# A nanobody against a bacterial response regulator receiver protein

Target, a response regulator receiver protein: MKSIDILIADDEPHIVRALSFIFSKAGFVVDTAVNGEEALSKCRSLTPRIAFFDLVMPKLDGIQLCQLIKAETRQQTPYIIILTCKGQDIDKEMCLTAGANDFMTKPFSPKEVMEKVRFLLGEE

Starting nanobody, numbered sequentially along the chain: EVQLVESGGGLVQAGGSLGLSCSASGLTFGNYALGWYRQAPGKQREFVARINYFGTAKYADTVKGRFTISRDNAKNTVYLQMNSLKPEDTAVYYCSSLNWRKRRYWGQGTLVTVSS

A model of the two together, with the target as the first chain:
């Protein structure tokens, strides 16, 4: 029943706090998760429109999370943005096959993050 | 590389209907809007319709109520259903994609001719 705009899943507290602050201040309904199992549970219960998944997280990593979410055939599957770090060797094809829609490399420009989300939601 | 391929163009009588489709490839990442523009002979290319990833559509005033845009995200395909066609709808119809950095890509176009 309850739905949110954005879910942020990252085990780094300062990333979660920073992104949550940016989006909440802009008026989006935001929730957070600090590991993959919490993220999966919230995707199922809160049906976010956009999800940011850190590639590396405890319990379930970002790729495993994409695979589990896409195994559920739903029209409300979130738009999934994988968070990566500079220097991470990322297999973009594997992430795409698992169901990821986009990537962002840390550290983020707050302006660019907001522009991407607003464009996706049709607010620009 | 981004490739957009239109299909469905043809000749139709005024008052008739026609459906266009466009397959997009090479859009492996990023959020993007898909849409349609048209260009009549001797005229500038003009906006027809666009649709975002979540299905929110916008239309040019000249086509509102007659044209419907839709998309299939699994197939990376956008459609334009054109009803109540008029001779002034005659044009080459172009598929377009726009990414969040405002970079636009174009298809080759498909001709729609509406006879009176």
């Amino acid at each position: 029943m309850k739905s949110i705009d954005i879910l942020i899943a990252d085990d780094e507290p300062h990333i979660v706090r920073a992104l949550s602050f940016i989006f909440s201040k802009a008026g989006f309904v935001v929730d957070t998760a600090v590991n993959g199992e919490e993220a999966l549970s919230k995707c199922r219960s809160l049906t976010p429109r956009i999800a940011f998944f850190d590639l590396v997280m405890p319990k379930l990593d970002g790729i495993q999370l994409c695979q589990l979410i896409k195994a559920e055939t739903r029209q409300q599957t979130p738009y999934i943005i994988i968070l990566t770090c500079k220097g991470q060797d990322i297999d973009k094809e594997m992430c795409l096959t698992a169901g990821a829609n986009d990537f962002m490399t840390k550290p983020f420009s707050p302006k660019e993050v907001m522009e991407k989300v607003r464009f996706l939601l049709g607010e620009e | 590389e981004v490739q957009l391929v239109e299909s469905g163009g043809g000749l139709v009588q005024a008052g008739g209907s026609l459906g266009l489709s466009c397959s997009a490839s090479g859009l492996t990442f990023g959020n993007y809007a898909l849409g349609w523009y048209r260009q009549a002979p001797g005229k500038q290319r003009e906006f027809v319709a666009r649709i975002n990833y979540f299905g929110t559509a916008k239309y040019a005033d000249t086509v509102k109520g007659r044209f419907t845009i839709s998309r299939d995200n699994a197939k990376n395909t956008v459609y334009l259903q054109m009803n109540s066609l008029k001779p002034e709808d005659t044009a080459v119809y172009y598929c377009s994609s726009l990414n969040w950095r405002k970079r636009r890509y174009w298809g080759q176009g498909t001709l729609v001719t509406v006879s009176s």

Nothing here was measured: all structures and effects on binding came from computational prediction.

## The binder's loops and the target's C-terminal helix

The first candidate combined F29Y, A33Y and N52K and was predicted to bind worse than the starting design, which remained the template. Y29 shifted from target K92 toward N101 and D102, while Y33 stayed against target F119. K52 traded a hydrogen bond to the target's L120 backbone for one at G122. Binder N31 also lost its hold on target Y79, which may have contributed.

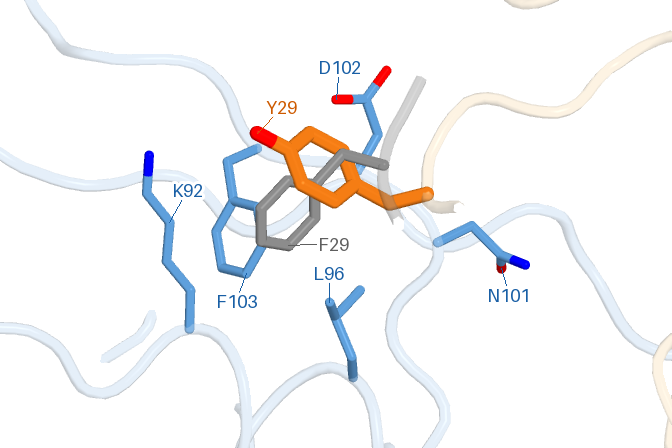
F29Y near target K92, L96, N101, D102 and F103, with the old side chain gray, the new one orange and target residues blue. Dashes in these pictures mark polar contacts in a single prediction; some don't hold up in repeat predictions, and the text doesn't count them.

The binder bearing N52V and W100Y outperformed the template in the prediction and replaced it. In CDR2, V52 gave up asparagine's hydrogen bond to nestle against target L120, L121 and G122, plausibly a better match for these leucines. In CDR3, Y100 kept tryptophan's contacts with target K116 and F119, though not with E112 and E115. Binder F54 also reached target I50, and binder T56 bonded to the L121 backbone. Neither change was tested alone.

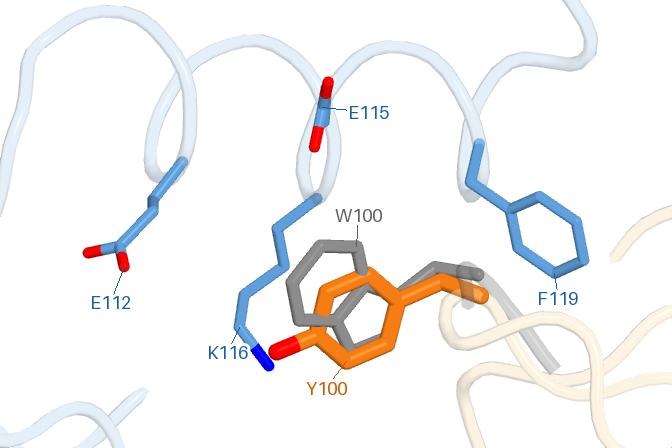
W100Y beside target E112, E115, K116 and F119.

With G30P, N31Y and R50V, predicted binding was far weaker than the template's, and the binder could not be placed reliably. Binder N31 had hydrogen-bonded to target Y79 and the K116 backbone, and binder R50 had formed a salt bridge with target E124. Losing that charge pair, or forcing proline and a bulky ring into CDR1, could have been responsible.

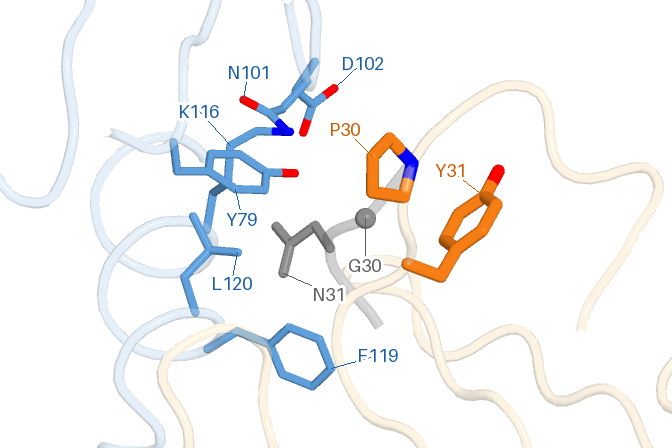
N31Y and G30P with target Y79, N101, D102, K116, F119 and L120.

According to the prediction, the V52L, L98E and Y100N variant bound far worse than the template. L52 lost valine's fit against the target's leucines, while E98 and N100 only grazed target F119. Polar side chains probably made poor replacements for the hydrophobic groups that had covered this ring.

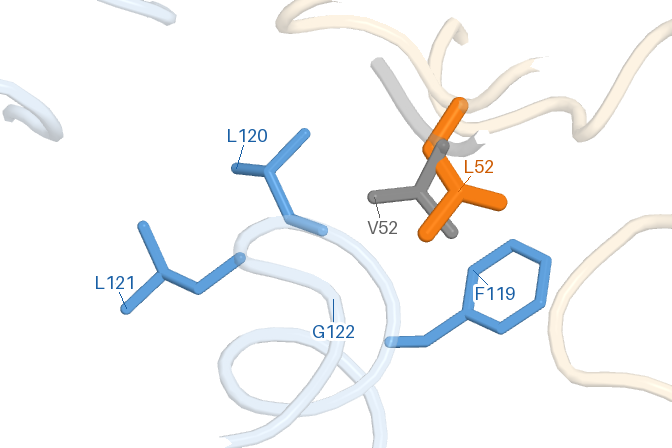
V52L beside target F119, L120, L121 and G122.

The candidate carrying A33S, V52N and N99D underperformed the template in the model. S33 still met target F119, and position 99 remained marginal. Restoring asparagine at 52 loosened contact with target L120 through G122, and binder T56 lost its hydrogen bond, consistent with a preference for valine there.

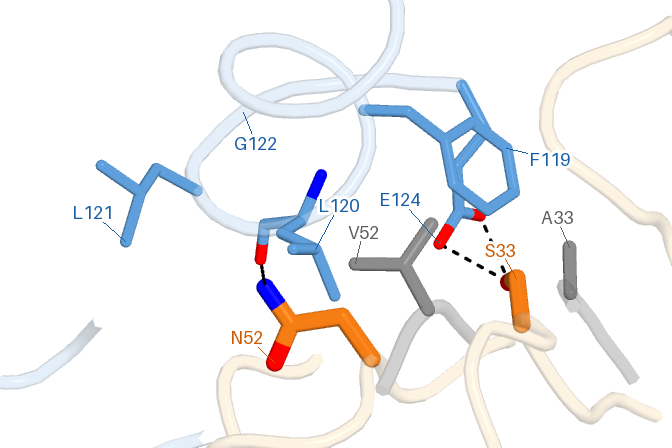
V52N and A33S with target F119, L120, L121, G122 and E124.

F54L gave about the same predicted binding as the template and was not kept. This CDR2 leucine retained target I50, L120 and L121 but no longer reached R49 or Y79. The aliphatic contacts apparently mattered more than the ring's extra reach.

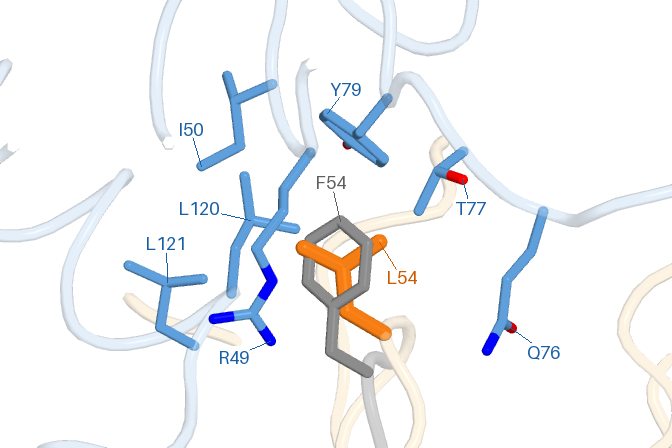
F54L among target R49, I50, Y79, L120 and L121.

## CDR1 and the surface around target Y79 and N101

The N31Q and L98V variant was predicted to bind worse than the template. Q31 made no lasting contact, where asparagine had engaged target Y79, K116, F119 and L120. The shorter V98 drew back from target F119, and binder V52 slipped off L120 and L121. Either change could have caused the decline.

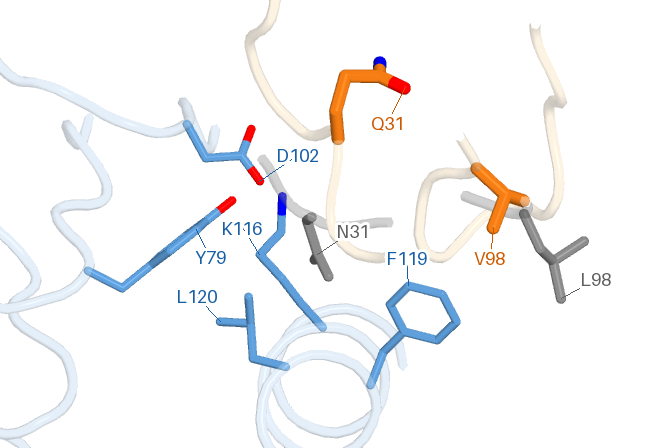
N31Q and L98V with target Y79, D102, K116, F119 and L120.

The binder bearing N31T, Y53Q and K58L fell far below the template in the prediction, with no dependable bound arrangement. Binder K58 had made no stable contact, so the likelier causes were disturbing N31's hydrogen bonds or removing the Y53 ring from target Y79 and L120.

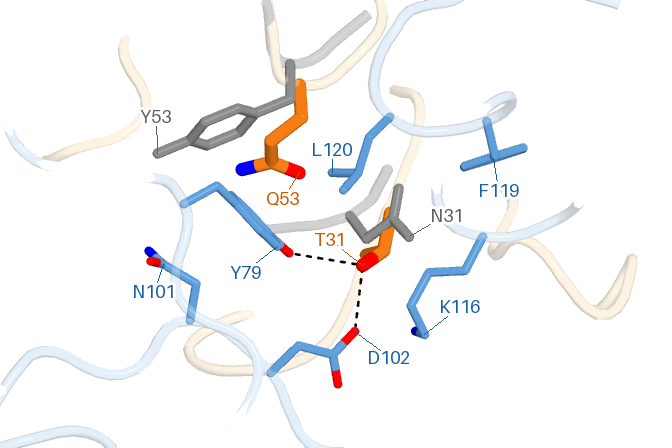
N31T and Y53Q with target Y79, N101, D102, K116, F119 and L120.

With G30D, L34M and R103E, the binder was predicted to bind more tightly and became the template. Glycine had only brushed the target, whereas D30 hydrogen-bonded to target N101, whose amide suits a carboxylate partner. Binder R50 gained a bond to the target's G122 backbone, while binder F29 left L96 and F103 and binder N31 lost its bond to Y79. Positions 34 and 103 stayed off the target, making D30 the most direct explanation, although indirect effects remained possible.

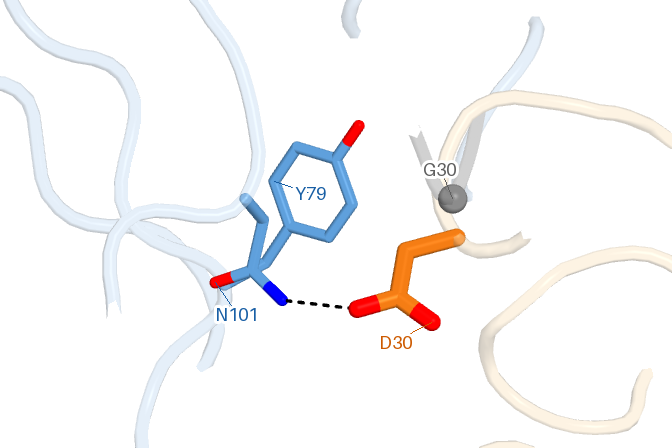
G30D beside target Y79 and N101.

According to the prediction, Y32W with V52L bound far worse than the template. W32 spread across target Y79, K116, F119 and L120, which tyrosine had scarcely reached. However, L52 lost target L120, and the hydrogen bonds from binder D30 and R50 disappeared. The added bulk may have pushed the loops out of position.

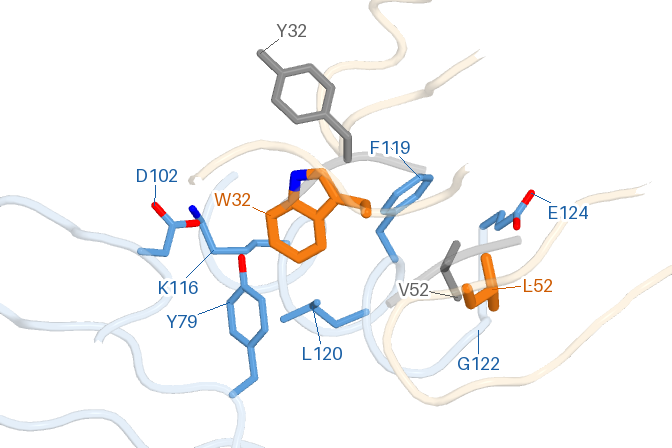
Y32W and V52L with target Y79, K116, F119, L120 and G122.

## The patch around target Y79, F119 and L120

The candidate with N31V and F54S badly underperformed the template in the model, and its position on the target was uncertain. Binder N31 had been only lightly engaged, whereas F54 had lain among target R49, I50, Y79, L120 and L121. Since leucine had been tolerated at 54, small, polar serine probably left this hydrophobic patch unfilled, though N31V may have shared the blame.

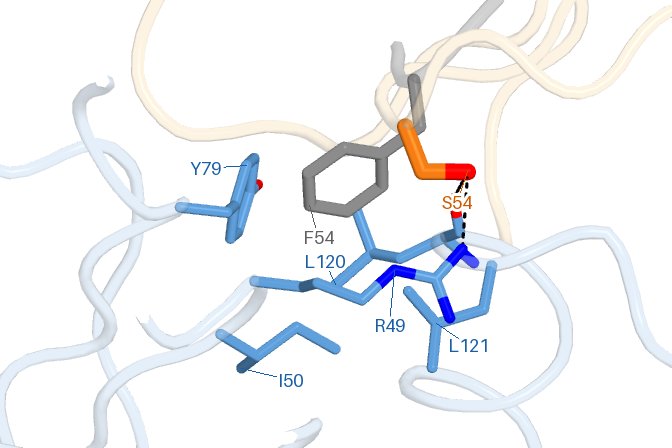
F54S among target R49, I50, Y79, L120 and L121.

A33M left predicted binding about level with the template and was not adopted. This CDR1 methionine rested on target F119, as alanine had. Binder L98 also met F119, and binder N31 bonded to target D102, but these additions brought no clear benefit.

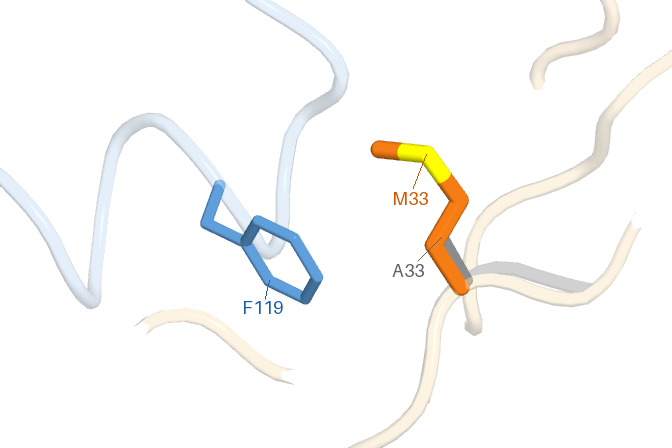
A33M beside target F119.

The Y53V and N99M variant was predicted to bind far worse than the template. V53 still touched target Y79, and M99 reached target D102. Yet binder D30, R50 and Y100 lost their hydrogen bonds to target N101, G122 and E112, respectively. The tyrosine ring may have helped seat the whole binder, but its removal was not tested alone.

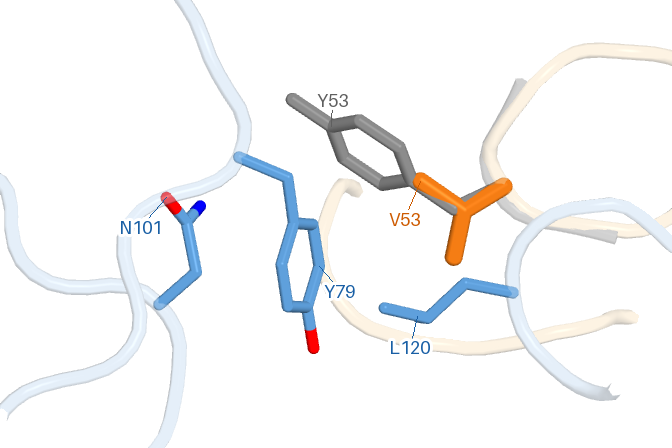
Y53V with target Y79, N101 and L120.

## The target's N101 loop and E112 edge

The binder bearing T28Y performed like the template in the prediction and was set aside. The new CDR1 ring lay against target L96, which threonine had only skimmed. Binder D30, N31 and Y100 gained contacts too, and the structure did not explain why these made no difference.

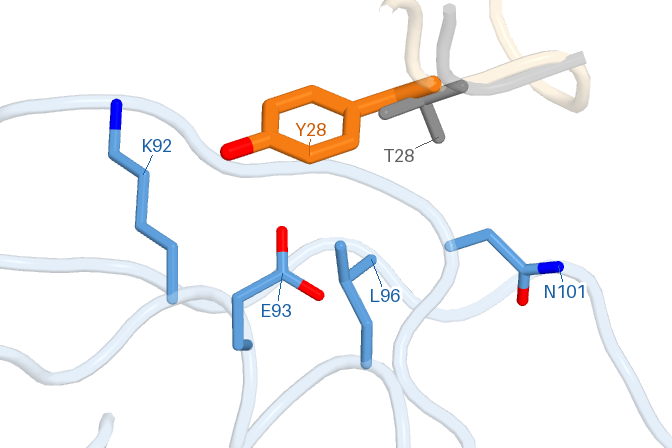
T28Y near target K92, E93, L96 and N101.

N31Q alone was predicted to bind more tightly than the template and was carried forward. Where asparagine had made glancing contacts, the longer glutamine hydrogen-bonded to the target's N101 backbone and lay against D102. Binder Y100 also settled against target E112. The same change had made no lasting contact alongside L98V on the earlier template, so its value apparently depended on context, perhaps on neighboring D30.

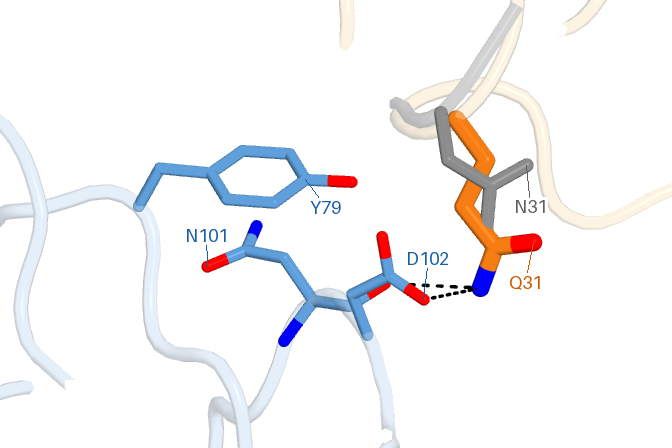
N31Q with target Y79, N101 and D102.

According to the prediction, the D30K variant bound far worse than the template. Lysine lost the hydrogen bond to target N101 and made only faint contact with Y79, N101 and L120. This single change supported the inference that a short, acidic hydrogen-bond acceptor suited the position.

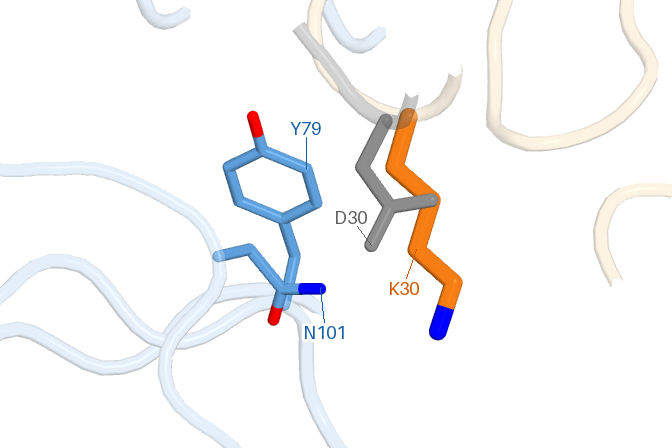
D30K beside target Y79 and N101.

The candidate carrying Y53T and Y100V fell far short of the template in the model, with no trustworthy placement on the target. Binder Y53 had leaned on target Y79, while Y100 had covered target E112, E115, K116 and F119 and hydrogen-bonded to E112. The short replacements probably could not span these surfaces, though their effects were not separated.

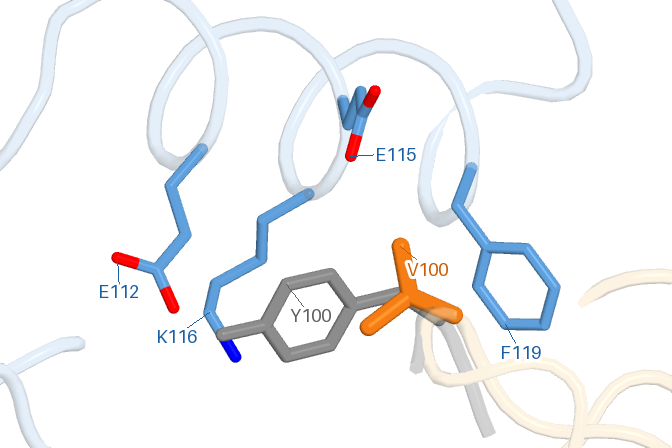
Y100V beside target E112, E115, K116 and F119.

## The interface as a whole

The best design carried G30D, N31Q, L34M, N52V, W100Y and R103E. It was predicted to bind far better than the starting nanobody, with a confidently modelled interface.

Final sequence: EVQLVESGGGLVQAGGSLGLSCSASGLTFDQYAMGWYRQAPGKQREFVARIVYFGTAKYADTVKGRFTISRDNAKNTVYLQMNSLKPEDTAVYYCSSLNYRKERYWGQGTLVTVSS

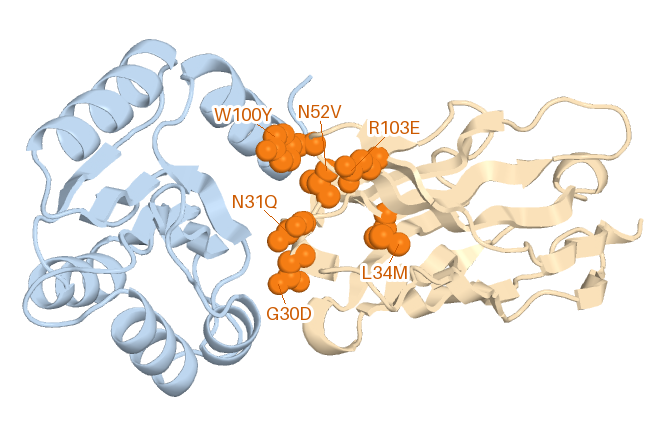
The final complex, with the target pale blue, the binder pale orange and side chains that differ from the start as orange spheres.

The predictions favored hydrophobic cover over the target's C-terminal helix and neighboring strands. Binder position 52 did best with compact valine against target L120 and G122. Position 54 suited a sizeable hydrophobe, phenylalanine or leucine, against target I50, L120 and L121. Tyrosines were favored at 53, against target Y79, and at 100, across target K116 and F119. Alanine sufficed at 33.

Around that core, the predictions favored well-placed polar groups. Binder D30 and Q31 engaged target N101 and D102, binder R50 bonded to the G122 backbone, and binder R101 formed a salt bridge with target E112.

The clearest change to avoid was lysine at binder position 30. Lysine or leucine at 52, serine at 54, tryptophan at 32, shortening L98 or making it acidic, and removing the ring at 53 or 100 all accompanied weaker predicted binding, though only in combination with other changes. Extra bulk at 28 or 33 brought no predicted gain.